# Mutating a nanobody against a Campylobacterota outer membrane protein

The target is an outer membrane protein beta-barrel domain-containing protein from Campylobacterota.

Target sequence: MKKRLLSTTAILLLASATLSAEDTQVRVGMTSISGTMNLEDASGYTTPDYDMSGSGFEVSIVGGVDKNEGFDFRPVLTLQSNKTTYNSTVDASDIMLLGEFEFAYNINEYISPFVGFYGGVGSTNIPDWDESGCVTADLGLLVGISGAISEDFGYYGKYTVGSKIYNIADDTIGVRTNPSTIKVGISYTF

Starting nanobody, numbered sequentially along the chain: QVQLVESGGGVVQTGDSLMLSCTVSGHISSASTVGWFRQTPRKQREFVAAILLIVGDPIYGNSVKGRFTVSRDNAKNMVYLRMNSLKPEDTAVYFCAVNDRSLDKTDDEDAYNYWGQGTQVTVSS

Here is the predicted structure of the unmutated complex.
Amino acid sequence: MKKRLLSTTAILLLASATLSAEDTQVRVGMTSISGTMNLEDASGYTTPDYDMSGSGFEVSIVGGVDKNEGFDFRPVLTLQSNKTTYNSTVDASDIMLLGEFEFAYNINEYISPFVGFYGGVGSTNIPDWDESGCVTADLGLLVGISGAISEDFGYYGKYTVGSKIYNIADDTIGVRTNPSTIKVGISYTF
Amino acid sequence: QVQLVESGGGVVQTGDSLMLSCTVSGHISSASTVGWFRQTPRKQREFVAAILLIVGDPIYGNSVKGRFTVSRDNAKNMVYLRMNSLKPEDTAVYFCAVNDRSLDKTDDEDAYNYWGQGTQVTVSS
Repeated sequence: MKKRLLSTTAILLLASATLSAEDTQVRVGMTSISGTMNLEDASGYTTPDYDMSGSGFEVSIVGGVDKNEGFDFRPVLTLQSNKTTYNSTVDASDIMLLGEFEFAYNINEYISPFVGFYGGVGSTNIPDWDESGCVTADLGLLVGISGAISEDFGYYGKYTVGSKIYNIADDTIGVRTNPSTIKVGISYTF
Repeated sequence: QVQLVESGGGVVQTGDSLMLSCTVSGHISSASTVGWFRQTPRKQREFVAAILLIVGDPIYGNSVKGRFTVSRDNAKNMVYLRMNSLKPEDTAVYFCAVNDRSLDKTDDEDAYNYWGQGTQVTVSS
């Protein structure tokens, strides 16, 4: 079974759910990443953790946005692009497609805390390792806050903790990162 | 085919510094470890230092910790062993070796599957 076929189906299903929501929001934000990376060989041995840091940006489509006070369930589809550095010496870049769910409570139109989770797939390149197109999975938890600035414009801040994995060296070595990501940006609701 | 060539050996005085180079020819995994071992006529081969190429993480044997430094240049496929504060007991044939299969047991010579021919280092008193 081709890995891209399964990912494409999941993306289409999530996009369909997002687009059927009554209120739609678009977000553009920046990411700041910190965390650790380690390697696992075929015998199950894992290296010590190495430091990881990075930054990037993302664009999201958010459905189910309701400005009325109370609980608000928000499916989210995010395209994220990051650059990271492992052990201060190895540069990596990725492009990720994430499906997210935000369980928010609208205190008022300006303040909506939320919690949730996300998962997704993408591709990682590590030129220093002569590795490109490494299929990458990411899964994690999120907390954040969002709200309006004006009638149609708003803000969001999000903190995620996740586990992000891919393989290298002909699938003989696993790479695991544990990113903690701060995301901040602006939104437009239409 | 992988080939390893050591260079930089020679005769030096106690307290001197010397840098060995290991040139790796052929294709090796990005997850390979390059190790330095040394051999004297009386003793089994001794682990000196290693570096995990993928992140540049060095590991040192106890007898050389603080005196020797291992480093890499992945663009040139070279690994270096800088030896400072040399002592007569550092006299040996130094070998570089590659372990392309295991991230564990990097100080175990049996984990290394490609070996160079060695270069002599002699430290005079």

Every structure and outcome here comes from computer prediction, with nothing measured at the bench.

## CDR3 and its neighboring loops

The first trial pairs S30R with L103G. The binder's S30, in CDR1, rests against target W129. Its L103, in CDR3, lies against target L39, E40, D41, Y45, T47 and I173, with a backbone hydrogen bond to D41. Against the starting design, predicted binding is weaker. R30 gains a hydrogen bond to the W129 backbone and a salt bridge to target E131, but G103 only grazes the target. Losing leucine's broad contact probably outweighs those gains.

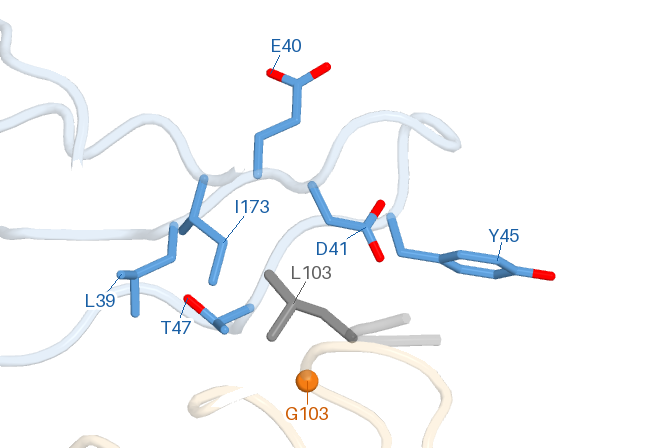
L103G beside target L39, D41, Y45 and I173, with the old side chain in gray, the new residue in orange and the target in blue. Here and below, any dashes link polar atoms that lie close in one sampled model; the text goes by what most predictions agree on, which may be fewer bonds.

Next, L103G comes with D104K, replacing both that leucine and an aspartate that touches target Y45. The binding outlook is strongly negative. The model cannot place the nanobody reliably, so the roles of the missing leucine and the reversed charge are unclear.

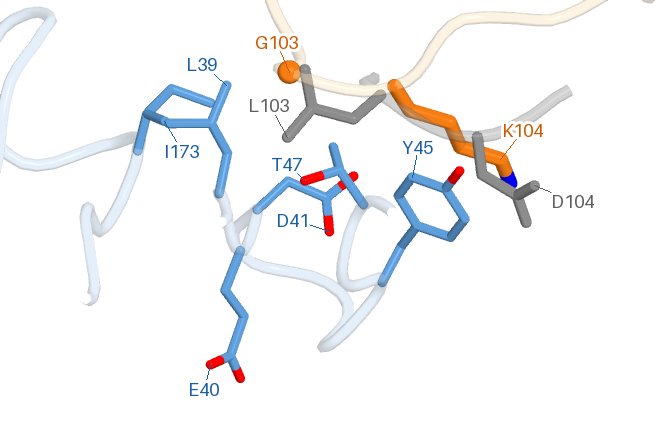
L103G and D104K near target L39, D41 and Y45.

In CDR2, V55R and D57I change two residues that lean on target Y50. V55 also touches target N87 and makes backbone hydrogen bonds to N87 and T89, while D57 hydrogen-bonds to Y50. The pair seems to hurt predicted binding badly, and no dependable pose emerges. Isoleucine's side chain cannot hydrogen-bond and arginine may be too large, but either could be responsible.

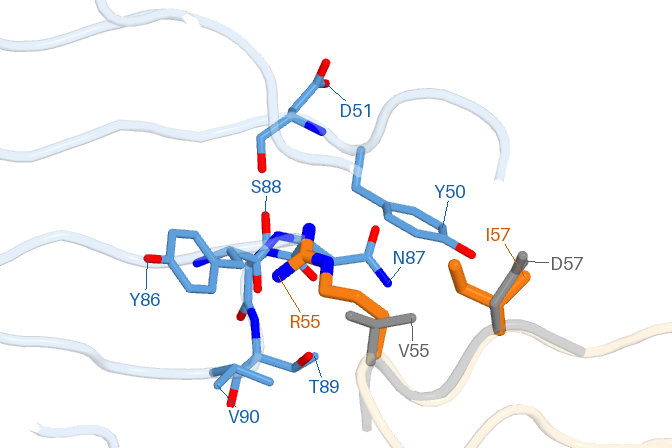
V55R and D57I, overlaid on the earlier pose, near target Y50, N87 and T89.

I54V and L103I are gentler swaps. The binder's I54 sits against target L39 and W129, with a backbone hydrogen bond to W129, while L103 covers the patch around target D41. Compared with the parent sequence, still the starting design, modelled binding is weaker. V54 keeps the same partners, but I103 no longer reaches target I173. Small differences in hydrophobic shape may matter at one or both sites.

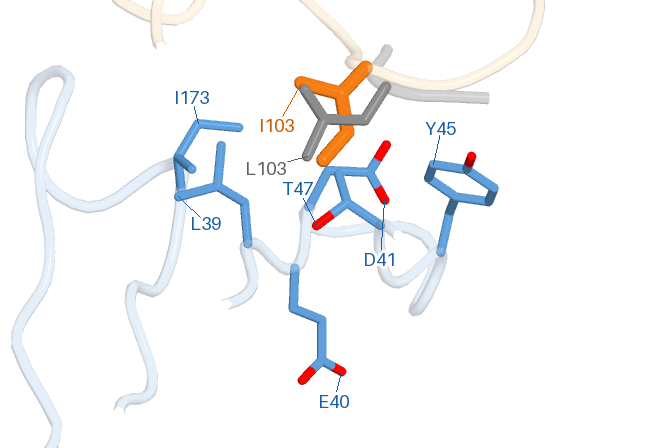
L103I among target L39, D41, Y45 and I173.

## CDR1 and its surroundings

V34M changes a CDR1 residue with no lasting contact with the target. The binding outlook is likely neutral. M34 also stays clear of the interface, which may explain the result, and the mutation is not kept.

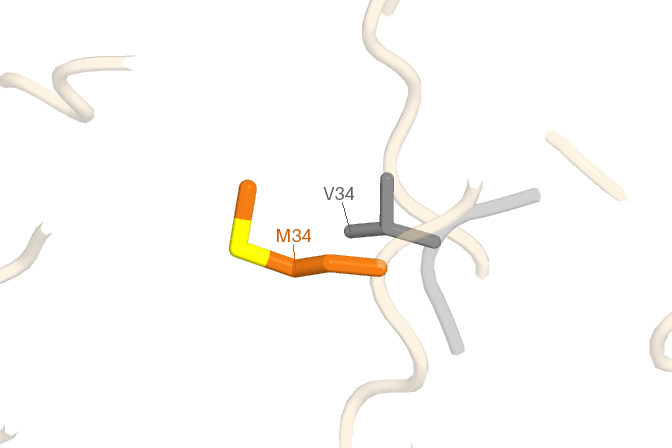
V34M, with no target residue close enough to show.

S30M replaces the small serine beside target W129. It seems to help predicted binding and becomes part of the parent sequence. M30 touches target W129, E131, I168 and A169, although the binder's V55 loses its packing against N87. A long, flexible, nonpolar side chain probably fills space that serine leaves empty.

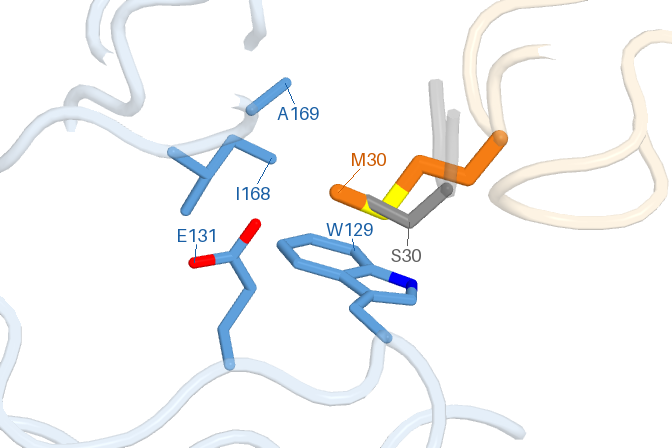
S30M beside target W129, E131, I168 and A169.

## The target's D41 and Y50 patches

L103N and D104S put polar, uncharged side chains where leucine covers the target's L39 to T47 stretch and aspartate meets Y45. Relative to the parent sequence, predicted binding is much weaker. The model finds no convincing arrangement. Asparagine is close to leucine in size, so lost hydrophobicity is a plausible cause, though D104S may contribute.

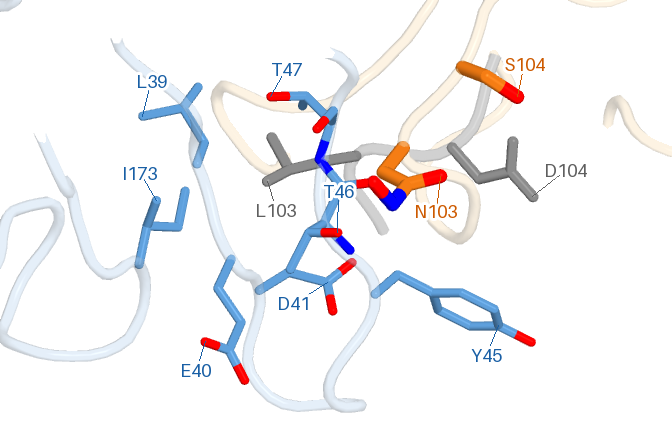
L103N and D104S near target L39, D41, Y45 and T47.

L52F and D57T both lie in CDR2. L52 only brushes target T47 and Y50, whereas D57 hydrogen-bonds to Y50. The outlook for binding is very poor. F52 reaches target L39, but T57 loses the hydrogen bond and hardly meets Y50, and the binder's M30 slips off A169. The missing bond may matter most, although the added aromatic bulk could also interfere.

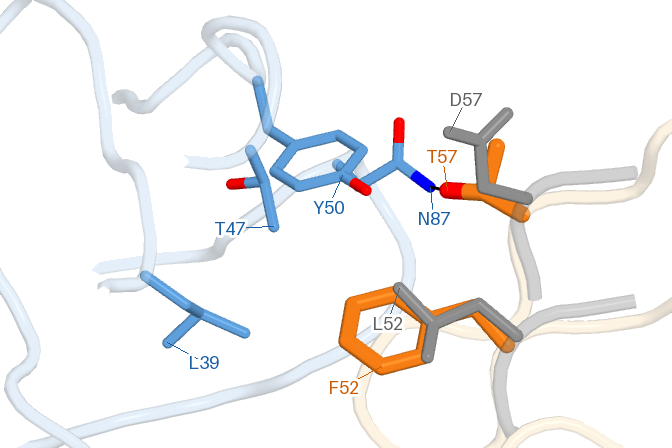
L52F and D57T near target L39, T47, Y50 and N87.

## Around target W129, T89 and Y45

I54L reshapes the side chain against target L39 and W129, and D104E lengthens the acid beside target Y45. Together they seem to help predicted binding, and both join S30M in the parent sequence. L54 keeps its predecessor's contacts and also reaches target I168 in this model, while E104 stays on Y45. A better hydrophobic fit is plausible, but neither mutation can be credited alone.

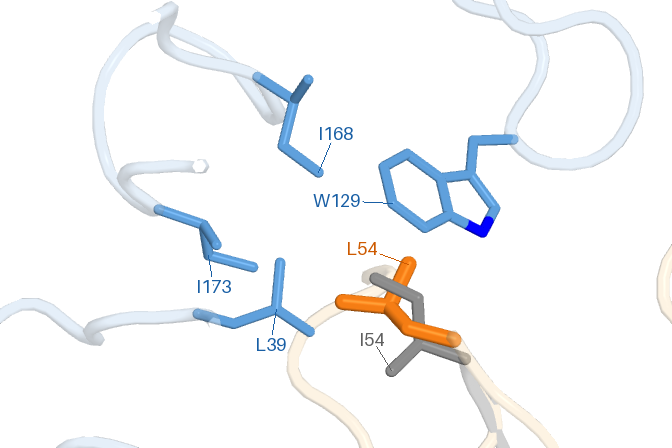
I54L beside target L39, W129, I168 and I173.

G56N adds a side chain at a CDR2 position that has no consistent target partner. Predicted binding is about equivalent to that of the parent sequence, so glycine stays. N56 does touch target T89, but this contact apparently adds little.

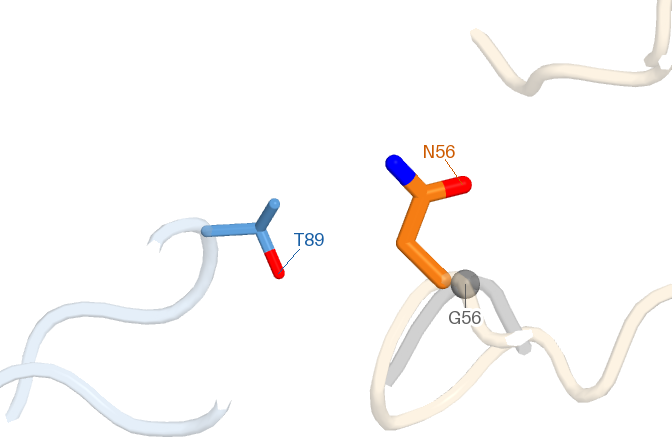
G56N next to target T89.

D57Q exchanges the aspartate that hydrogen-bonds to target Y50 for a longer, neutral amide. The binding outlook is sharply negative. Q57 still touches Y50 but loses the hydrogen bond, and the binder's L103 loses contact with E40. Aspartate's short reach and charged carboxylate probably suit the tyrosine, which would also fit the earlier results with isoleucine and threonine.

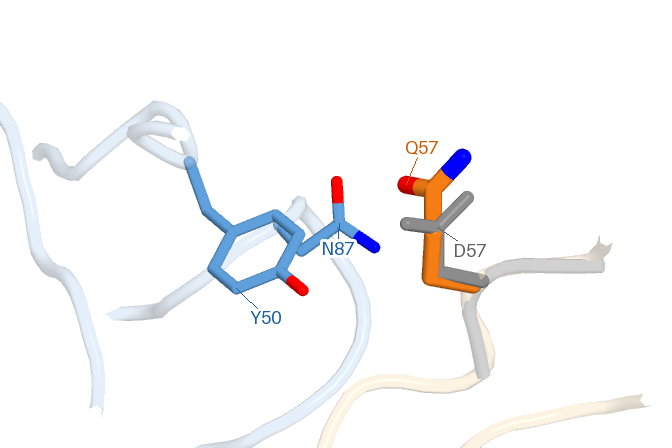
D57Q near target Y50 and N87.

E104R reverses the charge of the binder residue resting on target Y45. It seems to make little difference to predicted binding and is not kept. R104 touches the same tyrosine, suggesting that this contact depends little on charge. That also makes L103G the likelier cause of the earlier drop with D104K.

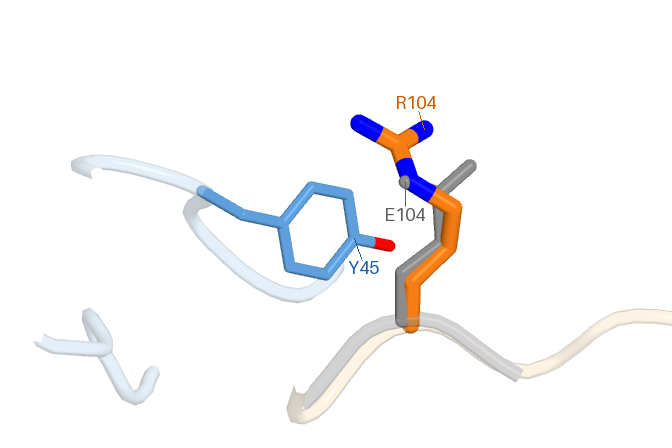
E104R beside target Y45.

## Binder positions 34, 106 and 103

V34M returns alongside T106K in CDR3, where the threonine likewise makes no steady contact with the target. Against the parent sequence, predicted binding is stronger, and both mutations are carried forward. Neither new residue settles against the target, so contacts do not explain the gain. V34M was neutral in an earlier background, which hints at T106K or the combination, but lysine is never tested alone.

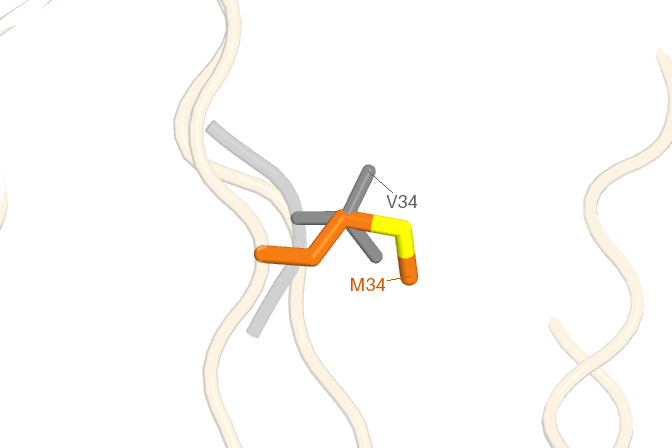
V34M, with no target residue within drawing distance.

L103G now appears by itself, removing the side chain that spans target L39, Y45, I173 and their neighbors. The expected effect on binding is severely negative, with no trustworthy pose. This isolates position 103 and suggests that leucine anchors the interface. Glycine offers no side chain to bury and may also loosen the loop.

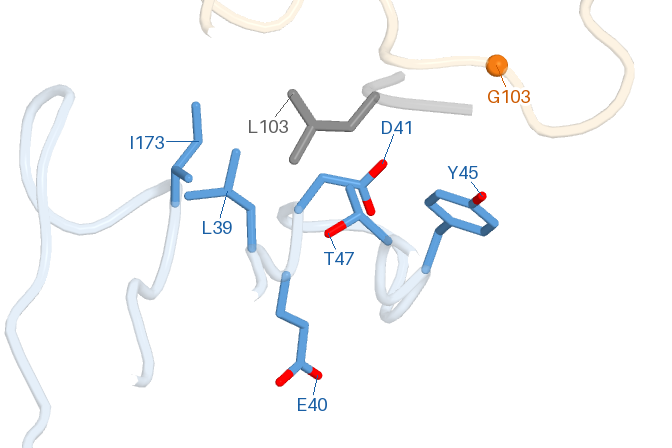
L103G, overlaid on the earlier pose, near target L39, D41, Y45 and I173.

## CDR1 and CDR2 at target W129

M30F and E104M change the methionine against target W129, E131 and A169, and the glutamate against Y45. The pair seems to hurt modelled binding greatly. M104 stays on Y45, but the pose shifts, with F30 meeting target Y86, V90, I126, W129 and I168. The binder's L54 loses its packing and hydrogen bond with W129, and V55 loses its bond to N87. The rigid ring may not fit where methionine does, though its effect is not isolated.

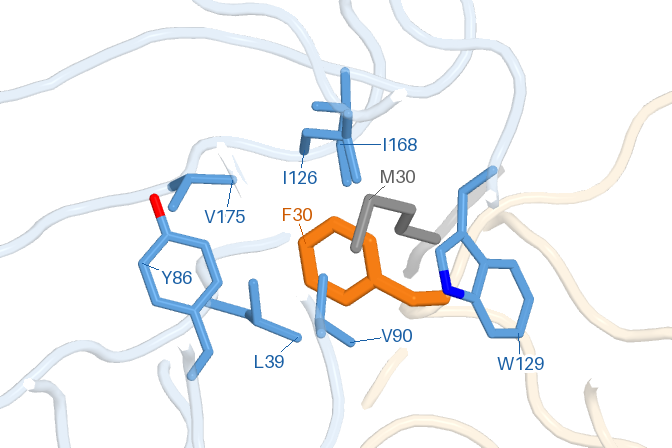
M30F near target Y86, V90, W129 and I168, with the old binder overlaid on the new pose.

A31L enlarges a CDR1 alanine that touches target I173, while L54D puts an acid in place of the leucine against L39 and W129. Compared with the parent sequence, predicted binding is far weaker. The nanobody's placement becomes uncertain. Burying a charge against nonpolar residues is usually costly, and leucine at 31 may cause crowding, so either could explain the loss.

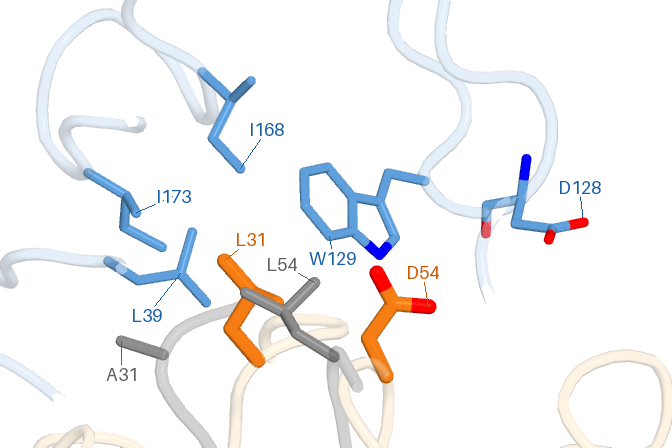
L54D and A31L, overlaid on the earlier pose, near target L39, W129 and I173.

## Binder positions 55 and 102

V55F and S102Y introduce aromatic rings. The binder's V55 rests on target Y50, with backbone bonds to N87 and T89, and S102 in this parent sequence hydrogen-bonds to target D41. The binding outlook is strongly unfavorable. F55 touches target M37, Y50, Y86, N87, V90 and W129, but the backbone bonds disappear. Y102 scarcely reaches D41, and M30 leaves A169. The wider packing apparently cannot make up for the lost hydrogen bonds.

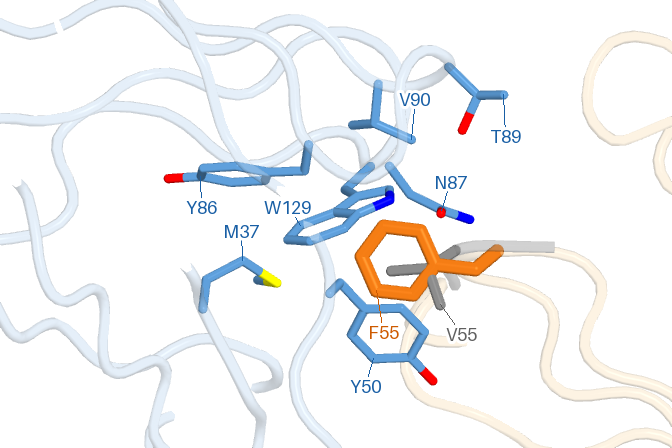
V55F among target M37, Y50, Y86, N87, V90 and W129.

S102D replaces the binder serine that hydrogen-bonds to target D41. It seems to damage predicted binding heavily. D102 places a negative charge next to D41, and M30 again loses A169. Trading a hydrogen bond for repulsion between acids is the likely reason.

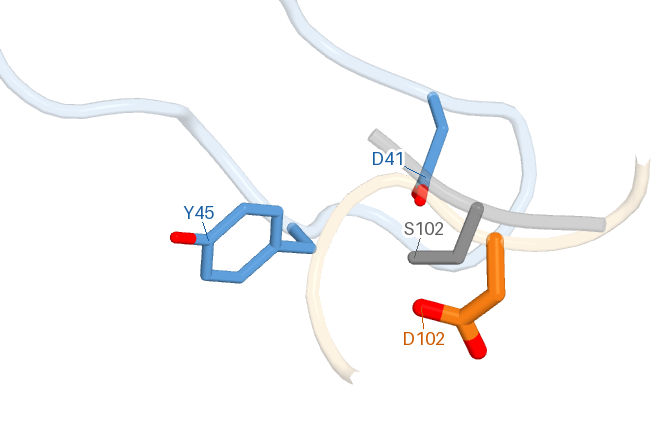
S102D near target D41 and Y45.

## The complex and what the target wants

The best design overall carries S30M, V34M, I54L, D104E and T106K. It is predicted to bind far more strongly than the starting nanobody, and its interface is modelled with confidence.

Final sequence: QVQLVESGGGVVQTGDSLMLSCTVSGHISMASTMGWFRQTPRKQREFVAAILLLVGDPIYGNSVKGRFTVSRDNAKNMVYLRMNSLKPEDTAVYFCAVNDRSLEKKDDEDAYNYWGQGTQVTVSS

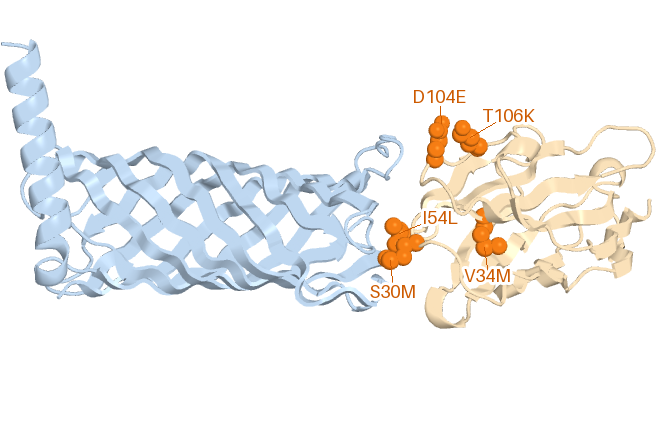
The whole final complex, with the target in pale blue, the binder in pale orange and side chains that differ from the start as orange spheres.

The predictions favor well-fitted nonpolar side chains at the main packing sites. In the binder, that means leucine at 103 across target L39, Y45 and I173, and flexible methionine at 30 against W129, E131 and A169. The best design also has leucine at 54 against L39 and W129, and a small alanine at 31 against I173, though neither position is tested alone.

They also favor specific hydrogen bonds: binder D57 to target Y50, S102 to D41, and the backbone bonds from L54 to W129, V55 to N87 and T89, and L103 to D41. Position 104 tolerates either charge, and 56 accepts glycine or asparagine. M34 and K106 help as a pair for reasons the contacts leave open.

The models argue most clearly against removing the side chain at 103, replacing the aspartate at 57, or putting an acid at 102. Paired mutations also caution against polar residues at 54 and 103, and against aromatic bulk at 30, 52, 55 and 102. On this surface, extra contacts seem worthwhile only when the existing anchors and hydrogen bonds survive.